Reshaping a nanobody against a bacterial DNA-binding protein

The nanobody covers a surface of short helices and connecting loops on a DNA-binding protein from Betaproteobacteria. Methionine, leucine and isoleucine side chains lie there among acidic residues, arginines and the end of the target's chain. All structures and binding effects described here come from computation, with none measured.

Target sequence: MDALRIATKAVEIYAARHPRPPHVTITQAAEMLGRSRGTVSTMLDRYKIRLNACGQIPIECVDRLLAASD

Starting nanobody: QVKLEESGGGSVQAGGSLRLSCAASGHIYSGPLMGWFRQVPGKEREGVARISRRFNYTWYADSVRDRFTISQDNAKNTVYLQMNSLKLEDTAIYYCTLRQRGDSSDSDLPPVWGQGTQVTVSS

Predicted structure:
Amino acid sequence: MDALRIATKAVEIYAARHPRPPHVTITQAAEMLGRSRGTVSTMLDRYKIRLNACGQIPIECVDRLLAASD
Amino acid sequence: QVKLEESGGGSVQAGGSLRLSCAASGHIYSGPLMGWFRQVPGKEREGVARISRRFNYTWYADSVRDRFTISQDNAKNTVYLQMNSLKLEDTAIYYCTLRQRGDSSDSDLPPVWGQGTQVTVSS
């Protein structure tokens, strides 16, 4: 069944057209930063960044974490 | 081991353009964060542009936003920095960087840096 393959492709196409999603999960942020989830969680605590009710952070928080890490 | 091969630097007059390339080879896992930092001698190294290859997430320093464009070749582990409308203050050594984590590891890998390429902008 190709339905899952089609859906996965649709998500990939959307992501290519929206390189800055407004909110991301910790897993997504970790992938964007090239860091482990544990490291990202530690960075969030250090910079006092709280997850929203859906367990996500604004993309601008990823920008801040990127700028703070070398 | 990961290696970065930088190219495309050189000298150009203000207002001109240059295109930097950085090709990565070695043990590259999915979704590396690649990009450039630059350093003027005697000053701290600063980030210029970064791209997360899996999400195509891009980031630019405010000083280069709208003048520089980072892009990638999906078939290769290569990123490009198109530098337009170059200014005297863009003169620096530009270092390609790569940061990644392994899919089977919940630990950070150390970042990799290129040897640097000189960009000189003259009036």
């Amino acid at each position: 069944m190709d339905a899952l393959r089609i859906a996965t492709k649709a998500v990939e196409i959307y992501a290519a057209r929206h390189p800055r999603p407004p909110h991301v999960t910790i897993t997504q942020a970790a992938e964007m930063l090239g860091r482990s989830r544990g490291t990202v969680s530690t960075m969030l605590d250090r910079y006092k960044i709280r997850l929203n009710a859906c367990g996500q952070i604004p993309i601008e928080c990823v920008d801040r974490l990127l700028a703070a890490s070398d | 081991q990961v290696k970065l091969e930088e190219s495309g630097g050189g000298s150009v007059q203000a207002g001109g353009s240059l295109r930097l390339s950085c090709a990565a080879s070695g043990h590259i896992y999915s979704g590396p964060l690649m990009g450039w930092f630059r350093q003027v001698p005697g000053k701290e190294r600063e980030g210029v542009a970064r791209i997360s290859r899996r999400f195509n997430y891009t980031w630019y320093a405010d000083s280069v936003r709208d003048r520089f464009t980072i892009s990638q070749d999906n078939a290769k582990n290569t990123v490009y920095l198109q530098m337009n409308s170059l200014k005297l203050e863009d003169t620096a050594i530009y270092y390609c960087t790569l940061r990644q984590r392994g899919d089977s590891s919940d630990s950070d890998l150390p970042p990799v840096w290129g040897q640097g390429t000189q960009v000189t902008v003259s009036s």

Numbering runs sequentially along each chain, without an antibody scheme, and every substitution is in the nanobody. Each mutant is compared with the parent, the best design up to that point.

1. CDR2 residues Ser52 and Tyr57 both touch target Met32, and Tyr57 also meets Ile59, Val62 and Leu66 and hydrogen-bonds to Asp63. What do tyrosine in place of Ser52 and tryptophan in place of Tyr57 do to the complex's predicted strength? Nothing notable, so the parent stays. Tyr52 adds target Glu31, while Trp57 turns toward the target's His18 to Pro21 stretch, perhaps trading one foothold for another.

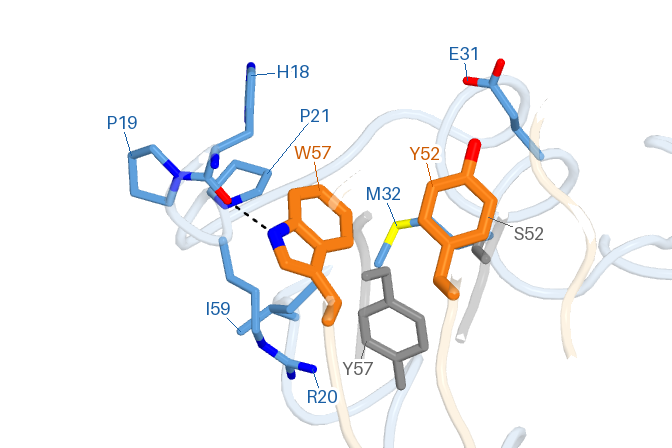
Tyr52 and Trp57 near target His18 to Pro21 and Met32, with old side chains gray, new ones orange and target residues blue. Here and below, any dashes link polar atoms that lie close in one sampled model; some don't hold up in repeat predictions, and the text doesn't count them.

2. Trp59 in CDR2 rests against target Asp63 and Leu66, and Gln100 in CDR3 grazes Gly34. With histidine in place of Trp59 and threonine in place of Gln100, how does predicted affinity compare with the parent's? It is higher, and this mutant becomes the parent. Both new residues keep the same neighbors and nanobody Arg101 loses its salt bridge to target Glu31, so the contacts leave the gain unexplained.

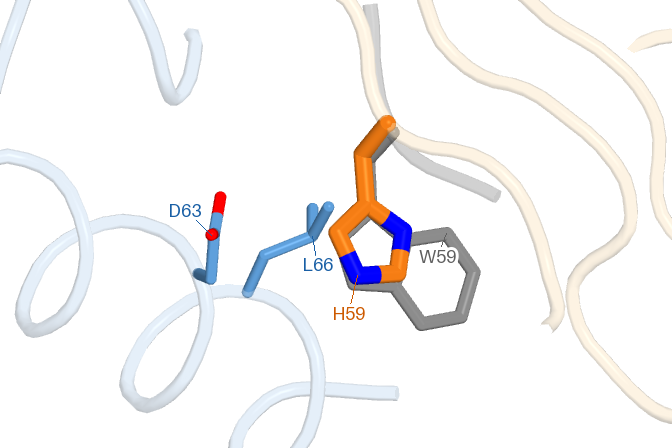
Histidine in place of Trp59, beside target Asp63 and Leu66.

3. His59 now lies against target Asp63 and Leu66. Is predicted binding enhanced by tryptophan in place of His59, with Thr100 retained? No, it is greatly diminished, so histidine stays. The larger ring adds target Ala67, but nanobody Arg101 ends up near target Arg37. Repulsion between them may contribute in this setting.

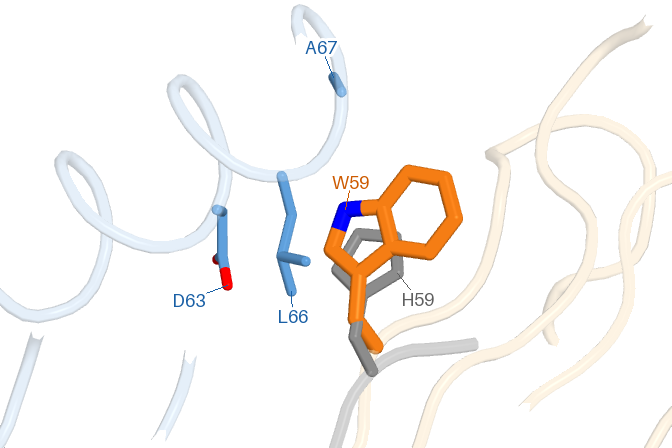
Tryptophan in place of His59, beside target Asp63, Leu66 and Ala67.

4. Tyr57 lies in the target's hydrophobic patch and hydrogen-bonds to Asp63. What does phenylalanine in place of Tyr57 do to the modelled complex? It weakens it sharply. The ring keeps its hydrophobic neighbors and adds target Arg20, but the bond to Asp63 is gone. The hydroxyl probably anchors a ring in this position.

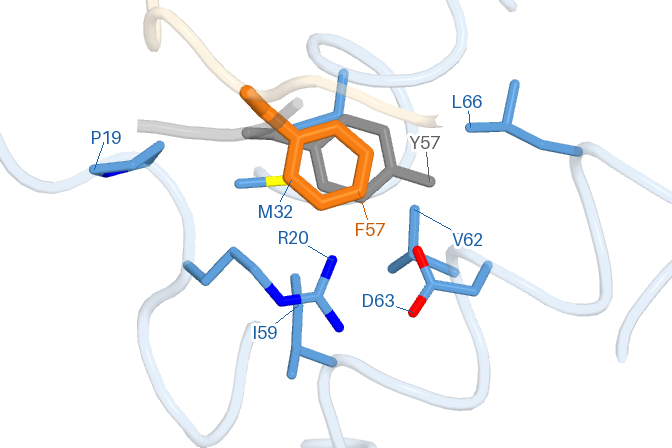
Phenylalanine in place of Tyr57, among target Met32, Ile59, Asp63 and Leu66.

5. Phe55 in CDR2 sits against target Gln28, Glu31 and Met32. How does a mutant with tyrosine in place of Phe55 compare in expected affinity? It matches the parent closely and is not kept. The added hydroxyl bonds to target Glu31, perhaps gaining little over the bonds both groups could make with water.

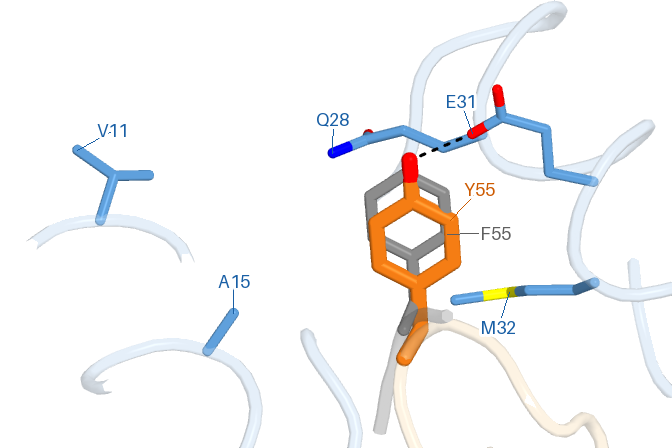
Tyrosine in place of Phe55, near target Gln28, Glu31 and Met32.

6. Ser52 touches target Met32, Arg54 forms a salt bridge with Glu31, and Phe55 contacts both of those and Gln28. Is predicted binding enhanced by alanine in place of Ser52, leucine in place of Arg54 and tyrosine in place of Phe55? Yes, and all three carry forward. The pose shifts: Ala52 and Leu54 lie against target Met32, while Tyr55 reaches Arg20 and Pro21 and bonds to Gln28. A more hydrophobic cover for the methionine may help, though no single substitution can take the credit.

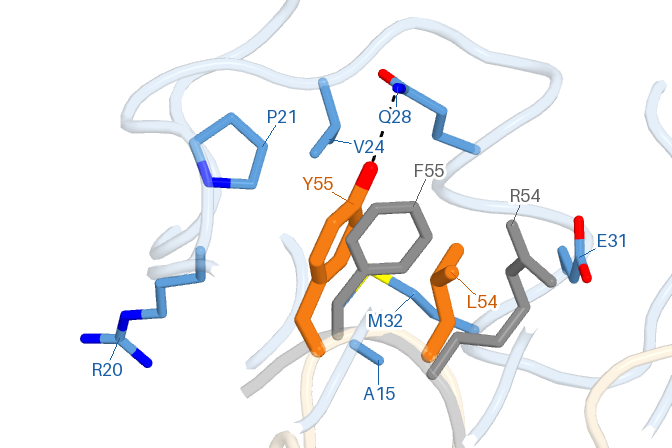
Leu54 and Tyr55 near target Arg20, Gln28 and Met32, with the old nanobody laid onto the new pose.

7. Ala52 touches target Met32. In CDR3, Asp106 pairs with target Arg37, and Asp108 pairs with Arg35 and bonds to Ser36 and Thr39. What do glutamate in place of Ala52, serine in place of Asp106 and asparagine in place of Asp108 do to predicted strength? They reduce it greatly, and no reliable pose emerges. Removing the acids that face the arginines could be responsible, as could putting a charge beside the methionine.

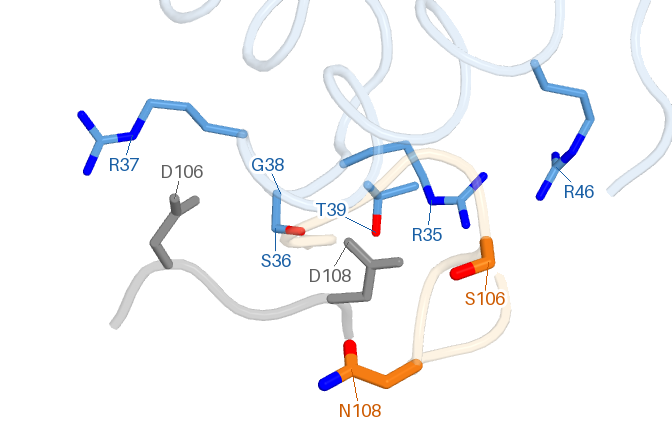
Ser106 and Asn108 near target Arg35 to Thr39, with the mutant laid onto the parent's pose.

8. Ser30 in CDR1 only brushes target Glu31. How does lysine in place of Ser30 compare in predicted affinity? It is about level, and the parent stands. The lysine reaches the glutamate without forming a salt bridge, which may be why the opposite charge earns nothing.

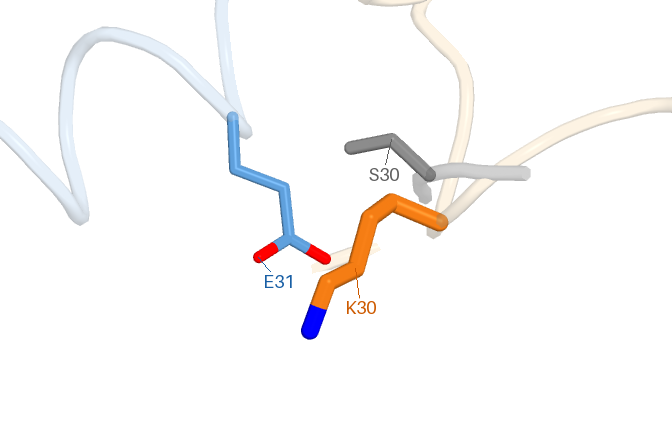
Lysine in place of Ser30, beside target Glu31.

9. The nanobody's Leu33, in CDR1, meets the target's own Leu33 and Leu66, while Thr100 skims target Gly34. Is computed binding enhanced by histidine in place of Leu33 and serine in place of Thr100? No, it falls steeply. His33 keeps both neighbors and bonds to the backbone of target Met32, and Ser100 remains peripheral. A polar ring may suit the leucines poorly, although the two substitutions are not separated.

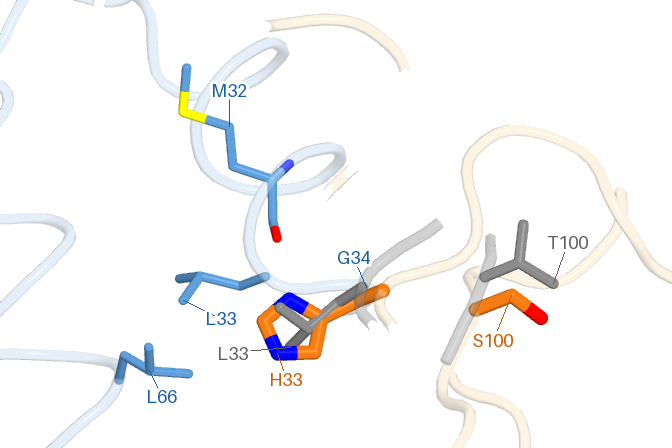
His33 and Ser100 near target Met32, Leu33, Gly34 and Leu66.

10. Gly31 in CDR1 bonds through its backbone to target Glu31. Arg99 in CDR3 touches target Gly34 and Arg35 and pairs with Asp70, and Asp106 pairs with Arg37. What do tyrosine in place of Gly31, tyrosine in place of Arg99 and tryptophan in place of Asp106 do to the modelled complex? They weaken it. The pose moves, neither tyrosine holds a steady contact, and Trp106 just grazes target Asp70. The rings apparently cannot replace the lost polar links.

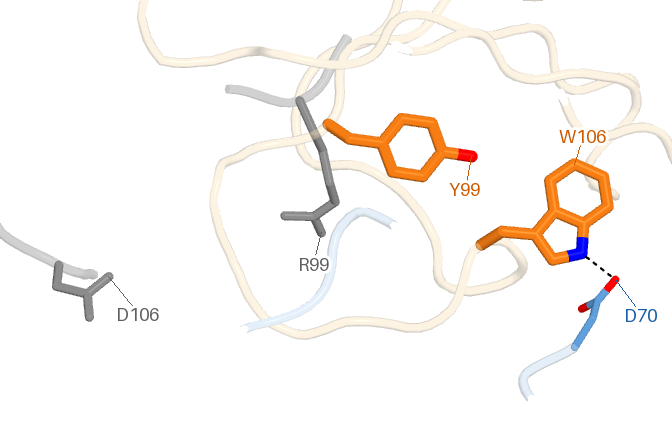
Tyr99 and Trp106 with target Asp70, the old nanobody laid onto the new pose.

11. Tyr57 now spans target Arg20, Met32, Ile59, Asp63 and Leu66, bonding to Asp63 and the Ile59 backbone. How does valine in place of Tyr57 compare in expected affinity? It falls far short of the parent. Valine touches only target Met32, and seems too short to cross the patch, besides having no hydroxyl.

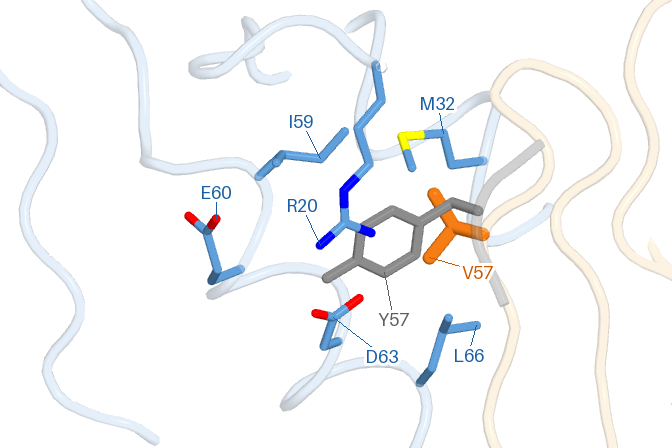
Valine in place of Tyr57, near target Met32, Ile59, Asp63 and Leu66.

12. Arg99 and Asp106 form salt bridges with target Asp70 and Arg37, respectively. Is predicted binding enhanced by phenylalanine in place of Arg99 and glutamine in place of Asp106? No, it is much diminished. In a shifted pose, Phe99 hardly reaches target Gly34 and Arg35, and Gln106 makes just a backbone bond to Ser36. Losing the charge pairs likely outweighs any relief of repulsion between Arg99 and target Arg35.

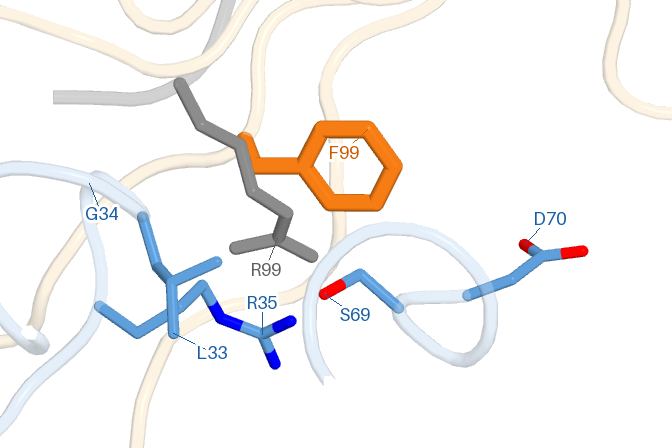
Phenylalanine in place of Arg99, near target Gly34, Arg35 and Asp70.

13. Tyr57 bonds to target Ile59 and Asp63, while Asp106 holds Ser36 and Arg37. What do leucine in place of Tyr57 and glutamate in place of Asp106 do to predicted strength? They lower it. Leu57 covers target Met32, Val62, Asp63 and Leu66 without hydrogen bonds, and Glu106 loses Arg37. Keeping the hydrophobicity and the charge seems insufficient when the geometry changes.

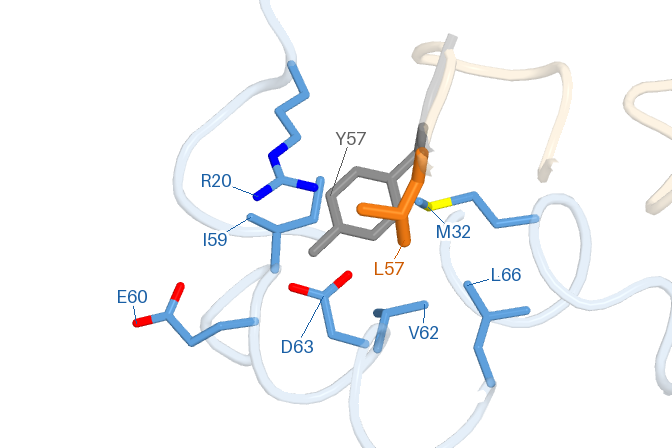
Leucine in place of Tyr57, among target Met32, Val62, Asp63 and Leu66.

14. Ile28 in CDR1 has no lasting target contact, whereas Arg50 in CDR2 and Arg99 both pair with target Asp70. With serine in place of Ile28, glycine in place of Arg50 and tyrosine in place of Arg99, how does computed affinity compare? It is far below the parent's, with no dependable pose. Stripping Asp70 of both partners is a plausible but unconfirmed cause.

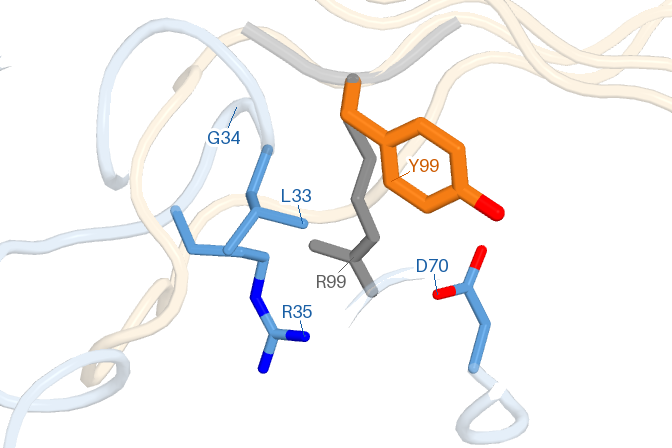
Tyr99 near target Gly34, Arg35 and Asp70, with the mutant laid onto the parent's pose.

15. His59 touches target Asp63, Leu66 and Ala67 in the current parent. Is predicted binding enhanced by tryptophan in place of His59? Yes, and this mutant becomes the parent. The neighbors are unchanged, so the contacts do not explain the reversal from mutant 3. The intervening substitutions at 52, 54 and 55, with their shifted pose, may accommodate the larger ring better.

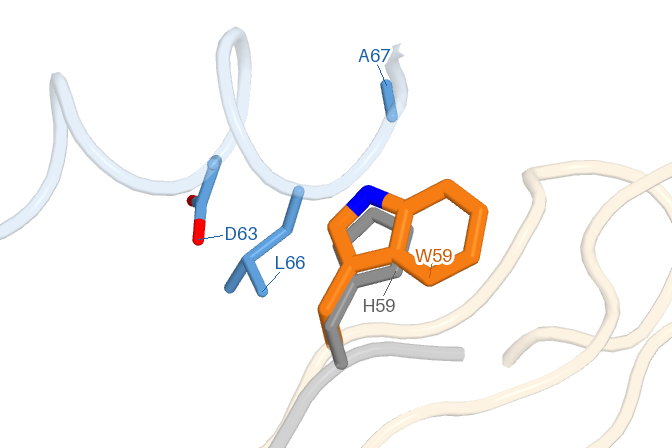
Tryptophan in place of His59, beside target Asp63, Leu66 and Ala67.

16. Ala52 touches target Met32, Tyr57 spans the hydrophobic patch, and Trp59 covers Asp63, Leu66 and Ala67. What do glycine in place of Ala52, serine in place of Tyr57 and glutamine in place of Trp59 do to the modelled complex? They weaken it severely. Ser57 bonds to target Arg20 and Asp63, but much of the packing disappears, as does Arg50's salt bridge. Hydrogen bonds alone seem unable to compensate.

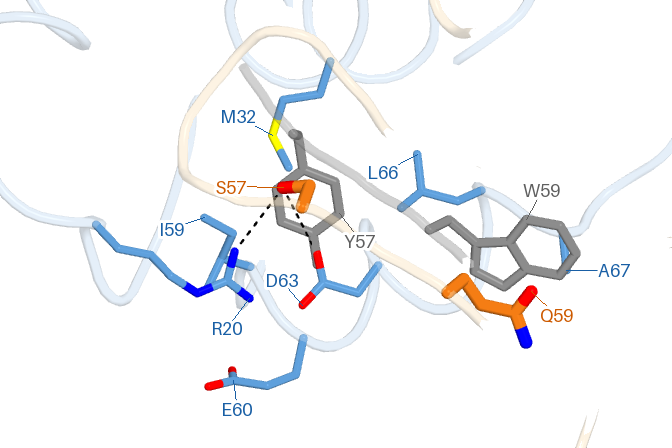
Ser57 and Gln59 near target Arg20, Asp63, Leu66 and Ala67.

17. Tyr55 lies against target Arg20, Pro21 and Met32 and bonds to Gln28. How does glutamate in place of Tyr55 compare in predicted affinity? It falls short of the parent. Only the contact with target Met32 survives, and no salt bridge forms with Arg20, suggesting that this site favors a broad ring over a charge.

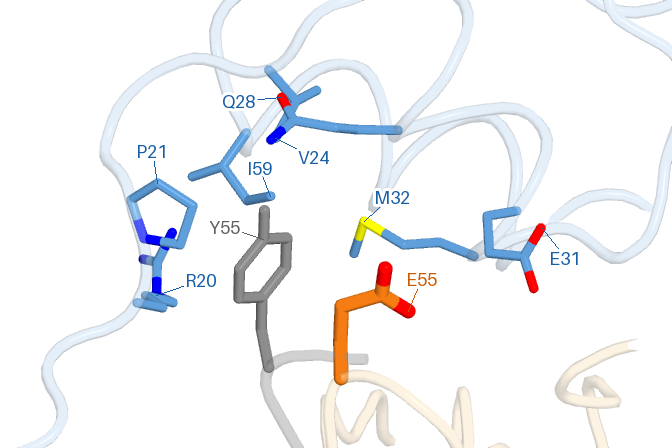
Glutamate in place of Tyr55, near target Arg20, Gln28 and Met32.

18. Nanobody Leu33 nestles against target Leu33 and Leu66. Is expected binding enhanced by isoleucine in place of Leu33? No, it drops sharply. The isomer exchanges target Leu33 for Met32, and nanobody Leu54 and Tyr55 lose their contacts with target Met32 and Arg20, respectively. Branching closer to the backbone probably disturbs a tight fit.

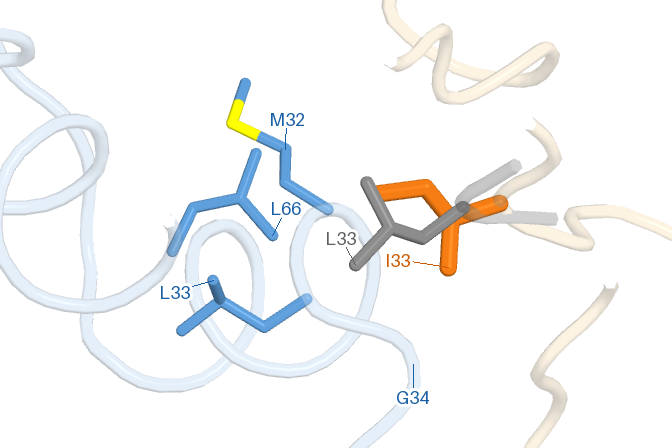
Isoleucine in place of Leu33, near target Met32, Leu33 and Leu66.

19. Arg50 pairs with target Asp70 and bonds to the Leu66 backbone, while Tyr55 contacts Arg20, Pro21, Gln28 and Met32. What do lysine in place of Arg50 and leucine in place of Tyr55 do to predicted strength? They cut it heavily. Lys50 bonds to the backbone at target Leu66 and Ser69 but misses Asp70, and Leu55 retains only Met32. Either loss could contribute.

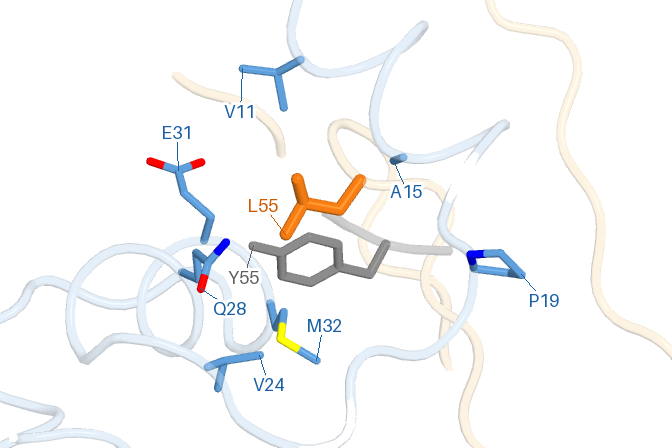
Leucine in place of Tyr55, near target Gln28, Glu31 and Met32.

The best design is mutant 15, which has a confidently modelled interface and is predicted to bind far better than the starting nanobody. It carries alanine in place of Ser52, leucine in place of Arg54, tyrosine in place of Phe55 and threonine in place of Gln100, with position 59 back at tryptophan.

Final nanobody: QVKLEESGGGSVQAGGSLRLSCAASGHIYSGPLMGWFRQVPGKEREGVARIARLYNYTWYADSVRDRFTISQDNAKNTVYLQMNSLKLEDTAIYYCTLRTRGDSSDSDLPPVWGQGTQVTVSS

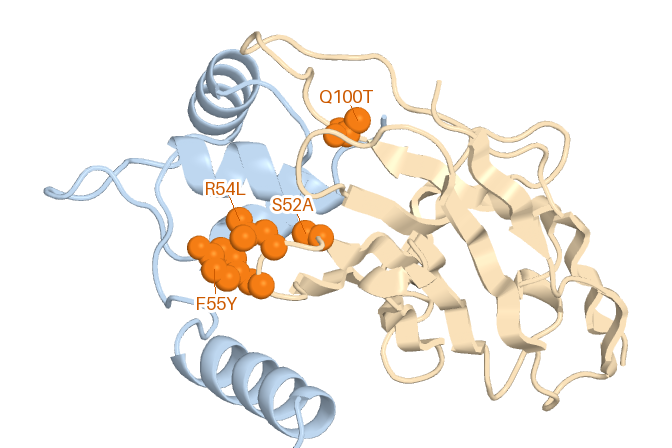
The final complex, with the target pale blue, the nanobody pale orange and side chains that differ from the start as orange spheres.

For this target, the predictions favor a well-fitted hydrophobic center with charge pairs around it. Nanobody Leu33 meets target Leu33 and Leu66, while Ala52, Leu54 and an aromatic ring at 55 cover target Met32. Tyrosine at 57 supplies both a ring for the patch and a hydroxyl for target Asp63. Tryptophan held its own there only alongside Tyr52, with different contacts. Whether histidine or tryptophan is preferred at 59 depends on the rest of CDR2.

Around that center, the predictions favor keeping Arg50 and Arg99 opposite target Asp70, and Asp106 and Asp108 opposite target Arg37 and Arg35, although these were only changed in combinations. They argue against removing those charges, shrinking Tyr57, placing an acid at 55, or assuming that a near match, such as isoleucine at 33 or phenylalanine at 57, will fit as well.